Binder substitutions against a phage ABA sandwich domain protein

The starting design is a 73-residue minibinder that sets its second strand and second helix against a phage ABA sandwich domain-containing protein from Paenibacillus sambharensis. All structures and binding effects here are predictions, not measurements, and may be mistaken.

Target sequence: MEPGRELDALVAEKVLGWKQCSVEGTAKIAYGKPSDFRDHEPRVRIGDYSTDIAAAWEVVEKMRSNDYLLDIGNGSGAGYAAMFYNPNKTIFLIGPYTETAPDTICKAALLVMIKEDAE

Starting binder: MNDDDIDVEVEKDDDTIYVIIEVDDDAEDVSADEIVEVVSKRMEEFGKKYGLEEEVKDLLKFVSSAIRRIRNQ

In silico complex, binder last:
Amino acid sequence: MEPGRELDALVAEKVLGWKQCSVEGTAKIAYGKPSDFRDHEPRVRIGDYSTDIAAAWEVVEKMRSNDYLLDIGNGSGAGYAAMFYNPNKTIFLIGPYTETAPDTICKAALLVMIKEDAE
Amino acid sequence: MNDDDIDVEVEKDDDTIYVIIEVDDDAEDVSADEIVEVVSKRMEEFGKKYGLEEEVKDLLKFVSSAIRRIRNQ
């Protein structure tokens, strides 16, 4: 999956706990409802988690609140690879390298949370 | 060393390779080098199976370094 609004919507739903997340229209506008919104409140724009490092840091902080610590590597010309590690449970290591840090951070976090739901 | 204490899953999902490593909580005497040996074998086998030898080689450098940092802390 390429970085972009579909990946961002999955991250909002699976990592951040948002509801009613979707990517709509030919402009690929991503909307969802944060978990603390009330029923009457409208959906809002999903952040650019997979393309903007400042937005991706929300994902990092959410994973930290779940006891998953980030380790990120930048190989010589190979790009970035992120790992989320829980020192009291299971080590999760995610690849391949991506061109940007937000991309690998989102993919690693998503795979950790999906794996935990399946258990 | 008994590999039963170390469980490694290497999978491909679309264009993403991921590695899940589990070490038993009560296997505290398992060294970082032992973990890296098991992980390296499984990742290299995966790379040969899917024709991704170079991609796995690069990813394994990161994985090996990360394991040594975690187990030595």

On the binder's second strand, T16, Y18 and I20 rest against target P96, L111 and K115, respectively. On its second helix, F62 covers target I72, G73 and A81 to M83, A66 and I70 also meet target M83, and R69 forms a salt bridge with target D71. Each round makes substitutions in the current lead, the best binder so far, and is compared with it.

1. What do E9L and V23L do, given that E9 forms a salt bridge with target K115 and V23 grazes target K89? The modelled interface holds level, and the starting design remains the current lead. The variant has no reliable placement, so its contacts cannot be read.

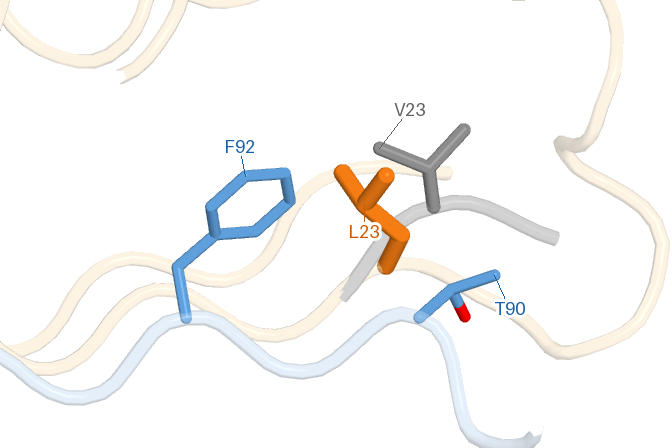
V23L beside target T90 and F92, with the old side chain gray, the new one orange and target residues blue. Dashes in these pictures mark polar contacts in a single prediction; the text goes by what most predictions agree on, which may be fewer bonds.

2. D14 hydrogen-bonds to the backbone of target M1, and D25 brushes target N88 and K89. What follows from making these loop residues hydrophobic with D14F and D25V? By the model, binding is about as likely as before. The variant's position is uncertain, and neither substitution is kept.

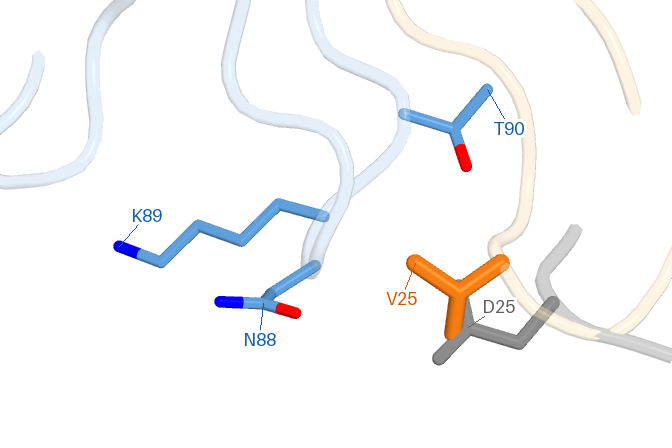
D25V with target N88, K89 and T90.

3. How do E9Y and E22Y fare, when E9 pairs with target K115 and E22 lies near the like charge of target E119? The modelled interface is essentially unchanged, and the current lead stays. Losing an attraction may offset relieving a repulsion, but no dependable pose confirms this.

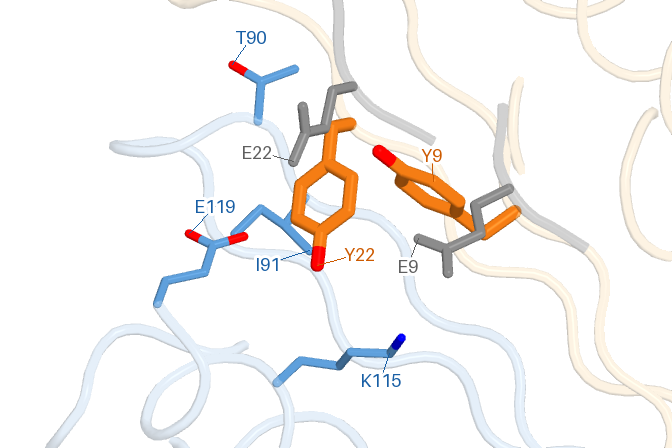
E22Y and E9Y with target T90, I91, K115 and E119.

4. E22 sits near target E119, L59 skims target A81, I94, G95 and Y97, and I67 has no steady contact. What comes of E22N, L59Y and I67F? The modelled interface deteriorates, and the set is dropped. The pose is unclear, though two new aromatic rings could crowd the helix.

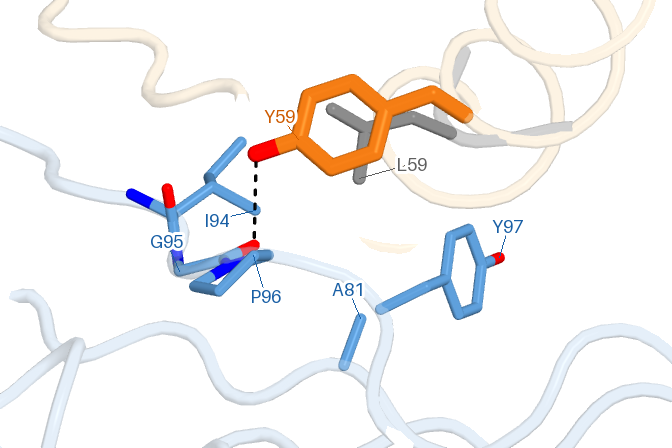
L59Y with target A81, I94, G95, P96 and Y97.

5. What about E22F and V23A, at strand positions near target E119 and K89? This variant is less likely to bind, by the model, and is discarded. With no trustworthy placement, contacts offer no explanation.

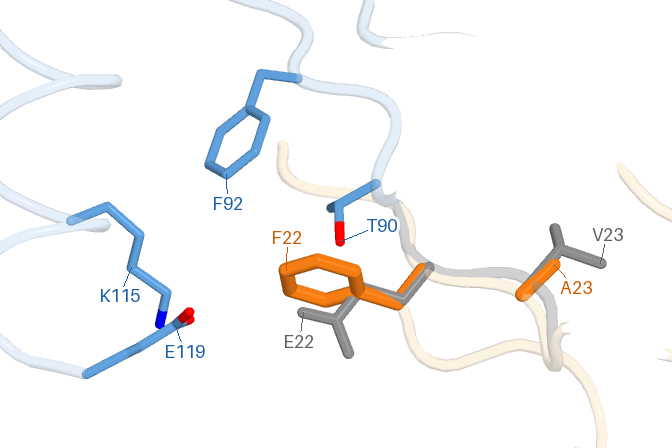
E22F and V23A laid onto the earlier design's pose, with target T90, F92, K115 and E119.

6. I21 lightly touches target T90 and I91, while I70 lies against target M83 and Y85. How does the binder take I21W and I70L? Its modelled interface deteriorates, so both are left behind. The pose is unresolved; tryptophan may be too bulky, or leucine may fit the helix site less well.

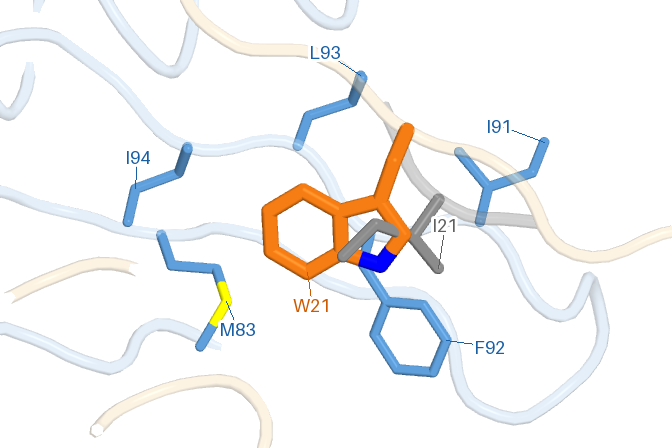
I21W with target M83 and I91 to I94.

7. What happens with the loop substitutions D25E and D29G, where D25 brushes target N88 and K89 and D29 has no steady partner? The modelled interface stays much the same, and neither is kept. E25 only grazes target N88 and T90, and G29 remains out of contact. Binder D58 gains a hydrogen bond to target S76, without apparent benefit.

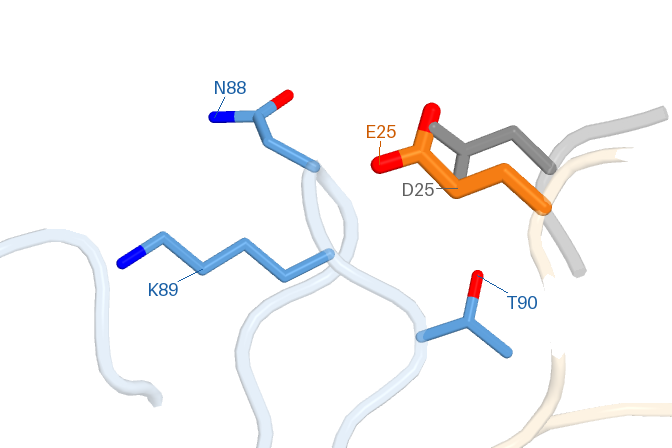
D25E with target N88, K89 and T90.

8. I20 rests on target K115, I21 skims target T90 and I91, and A66 meets target M83. Where do I20H, I21T and A66P lead? Binding becomes less likely, by the model, and the current lead stands. No firm pose emerges. Proline can disrupt a helix, but the more polar strand could also be responsible.

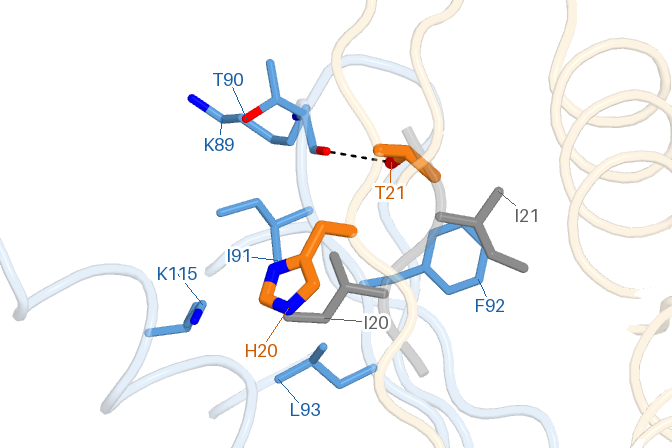
I21T and I20H with target K89 to L93 and K115.

9. Of D15, D25 and R71, only D25 reaches the target, faintly, at N88 and K89. What is the effect of D15R, D25E and R71M? The modelled interface is about even, and the set is not retained. R15 and M71 find no steady partner and E25 just brushes target K89, which may explain the indifference, although binder I20 now meets target I94.

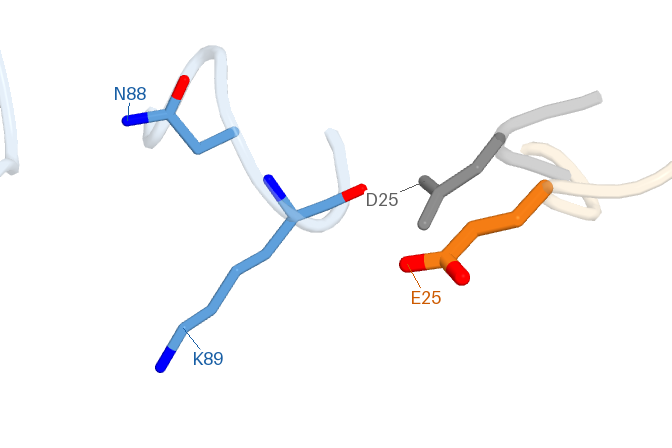
D25E with target N88 and K89.

10. I21 grazes target T90 and I91, F62 covers the target patch around G73 and A81, and R69 pairs with target D71. What do I21F, F62I and R69L bring? The modelled interface deteriorates, and all are dropped. The placement is uncertain, but removing both a broad ring and a complementary charge is a plausible cost.

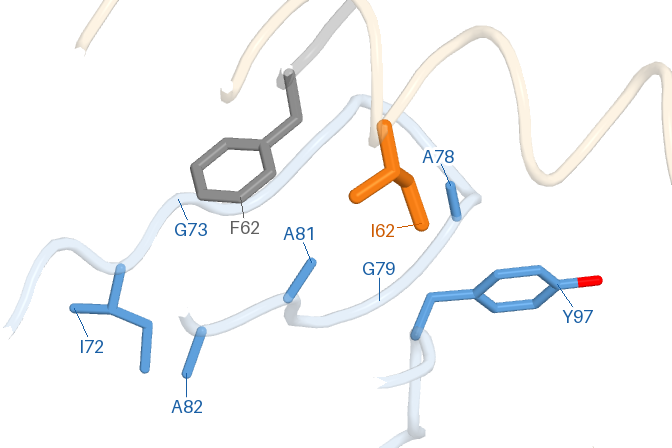
F62I with target I72, G73, A81, A82 and Y97.

11. How do D15S, I20T and I21R compare, when D15 has no steady contact, I20 meets target K115 and I21 skims target T90 and I91? The binder is less likely to bind, by the model, so the starting design stays. No pose is reliable, but as in round 8, polar residues at 20 and 21 may remove useful hydrophobic surface.

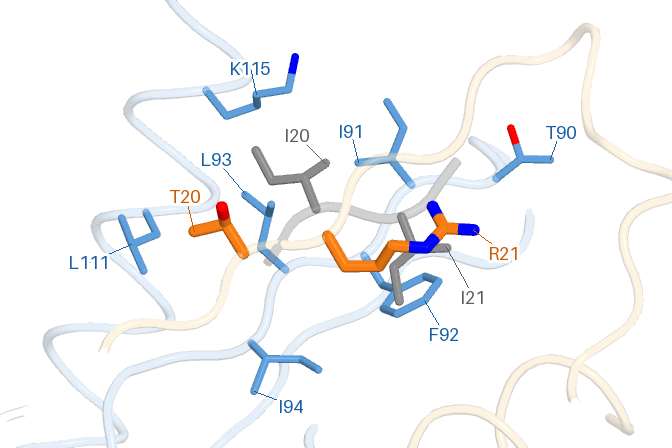
I20T and I21R with target T90 to I94, L111 and K115.

12. On the second strand, T16 lies against target P96 and I20 against target K115. What results from T16E and I20V? The modelled interface improves greatly, and this variant becomes the current lead. E16 keeps target P96 and forms a salt bridge with target K107, despite the like charge of target D103 nearby. V20 nestles against target I91, L93 and L111. Binder K61 now meets target G75 and S76, and binder D58 trades its backbone hydrogen bond to target Y97 for a hydrogen bond to target S76. The charge pair and the smaller, still hydrophobic valine may seat the strand better, but their contributions cannot be separated.

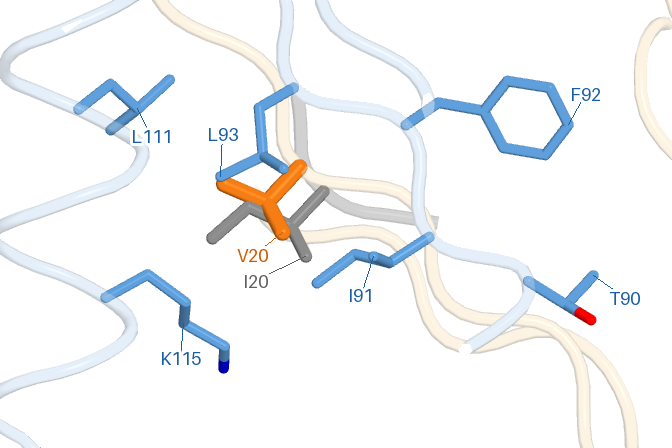
I20V with target I91, L93, L111 and K115.

13. A27 has no steady contact, and K61 lies on target G75 and S76. What do A27G and K61R change? By the model, the likelihood of binding hardly moves, and neither is kept. G27 stays clear, R61 only grazes target S76, and binder I21 loses its contact with target I94. The lysine's packing seems dispensable.

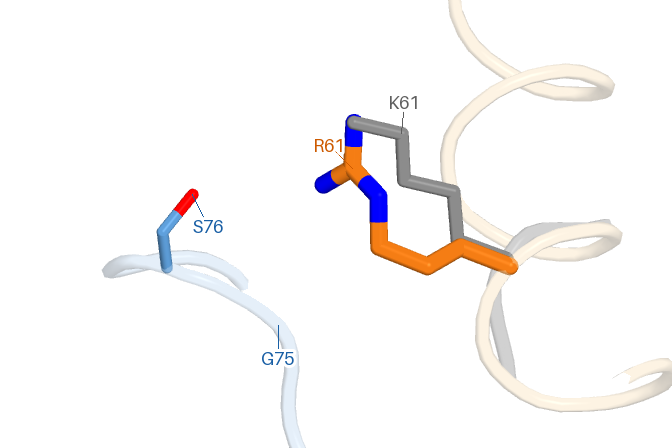
K61R with target G75 and S76.

14. V23 now packs against target T90 and shares a backbone hydrogen bond with it, while D5 and D24 lack steady partners. How do D5L, V23I and D24K perform? The modelled interface is comparable, and the current lead stays. I23 keeps both interactions, as suits another strand-favoring residue, and L5 and K24 remain uninvolved. Binder E22 loses a salt bridge to target K115 at no evident cost.

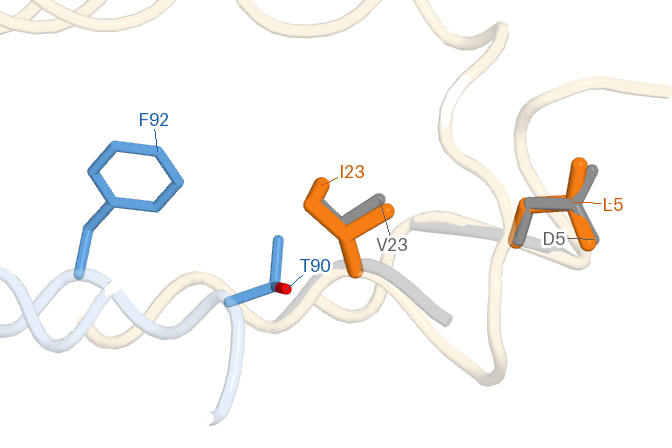
V23I and D5L, with target T90 and F92.

15. What if K61R is paired with V63T, where K61 meets target G75 and S76 and V63 meets target I94? Binding is no more or less likely, by the model, and the pair is set aside. R61 has no steady contact, while T63, shaped like valine, still meets target I94. Gains and losses elsewhere may balance, with binder L59 reaching target I94 as binder I21 leaves it.

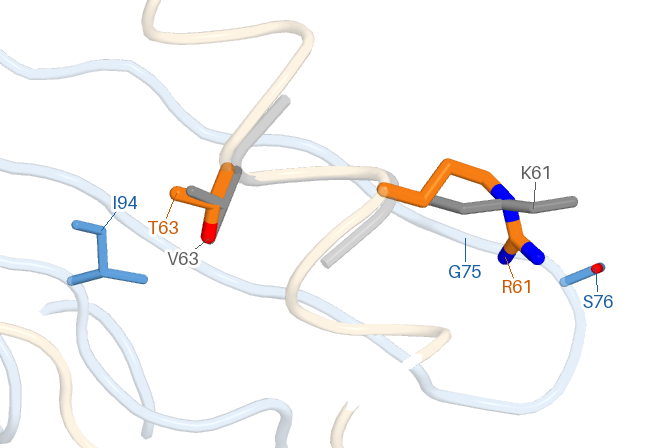
V63T and K61R with target G75, S76 and I94.

16. Y18 lies across target P96, K107 and L111, V19 pairs backbones with target I94, and V20 meets target I91, L93 and L111. What follows from Y18R, V19I and V20A? The modelled interface deteriorates sharply, and the set is dropped. I19 preserves the pairing, but R18 retains only target L111, and A20 merely brushes target F92, L93 and K115. Lost packing at 18 and 20 is the likely cause, perhaps compounded by placing arginine near target lysines.

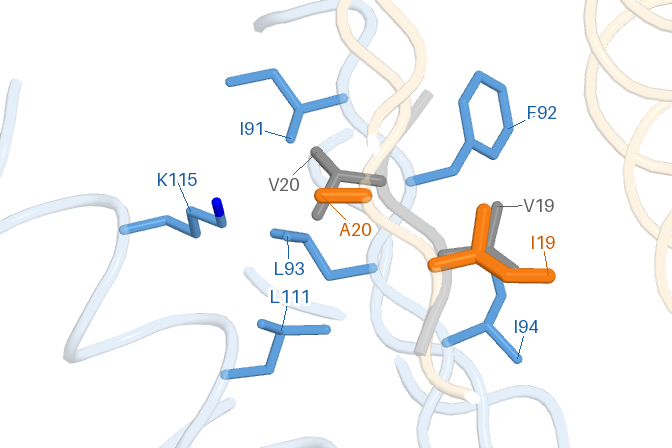
V19I and V20A with target I91 to I94, L111 and K115.

17. V23 pairs with target T90, while on the helix A66 meets target D71 and M83 and I67 meets target F92. What do V23I, A66S and I67L produce? The modelled interface improves, and all three enter the current lead. I23 holds the same contacts, S66 hydrogen-bonds to target D71 while still touching M83, and L67 spans target M83 and F92. Binder I70 gains a backbone hydrogen bond to target K89, and binder V20 exchanges target I91 for K115. Since round 14 included V23I without benefit, the helix substitutions are the likelier source, though neither is tested alone.

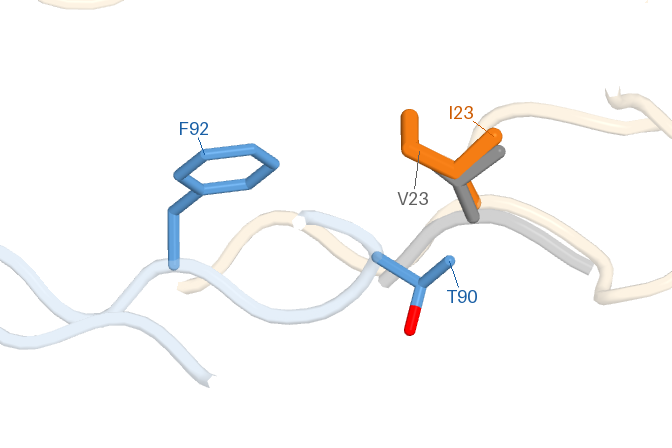
V23I with target T90 and F92.

18. D7 has no steady contact, D13 grazes target M1, and L67 spans target M83 and F92. How do D7S, D13V and L67I turn out? The variant is less likely to bind, by the model, and is not kept. S7 and V13 have no steady partners, and I67 loses target F92 and only skims M83. Binder V20 leaves target K115, while binder D14 gains a hydrogen bond to the target M1 backbone. Leucine's shape probably suits position 67 better, though the other substitutions could contribute.

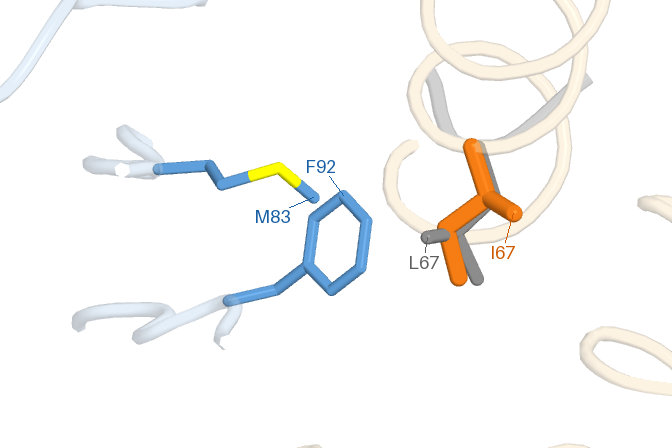
L67I with target M83 and F92.

The best design comes from round 17 and carries T16E, I20V, V23I, A66S and I67L. By the model, it is far more likely to bind than the starting design, and its interface is confidently placed.

Final binder: MNDDDIDVEVEKDDDEIYVVIEIDDDAEDVSADEIVEVVSKRMEEFGKKYGLEEEVKDLLKFVSSSLRRIRNQ

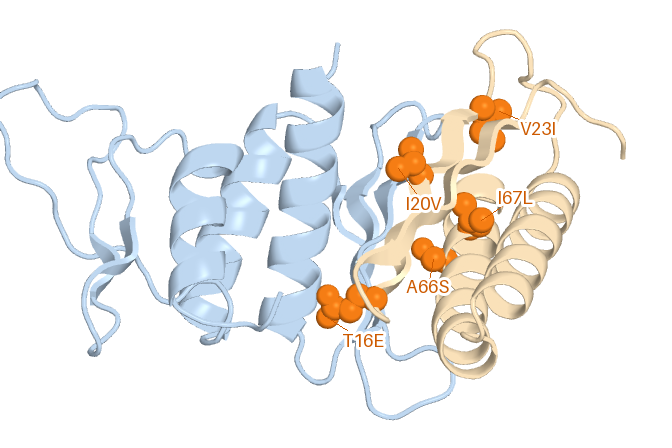
The final complex, with the target pale blue, the binder pale orange and side chains that differ from the start as orange spheres.

The predictions favor a binder strand paired along the target's strand, with backbone hydrogen bonds from V19, I21 and I23 to target I94, F92 and T90. Along it, they favor glutamate at 16 for target K107, an aromatic ring at 18 over target P96 and L111, and a compact hydrophobic residue at 20 against target L93 and L111.

On the binder's helix, they favor phenylalanine at 62 over the target's G73 and A81 patch, leucine at 67 against target M83 and F92, and isoleucine at 70 by target Y85. Serine at 66 and arginine at 69 give target D71 polar partners.

The predictions disfavor, always in combination with other substitutions, polar residues or alanine at 20, polar or bulky aromatic residues at 21, proline at 66, and loss of the rings at 18 and 62. Changes to loop residues that scarcely reach the target bring no predicted gain.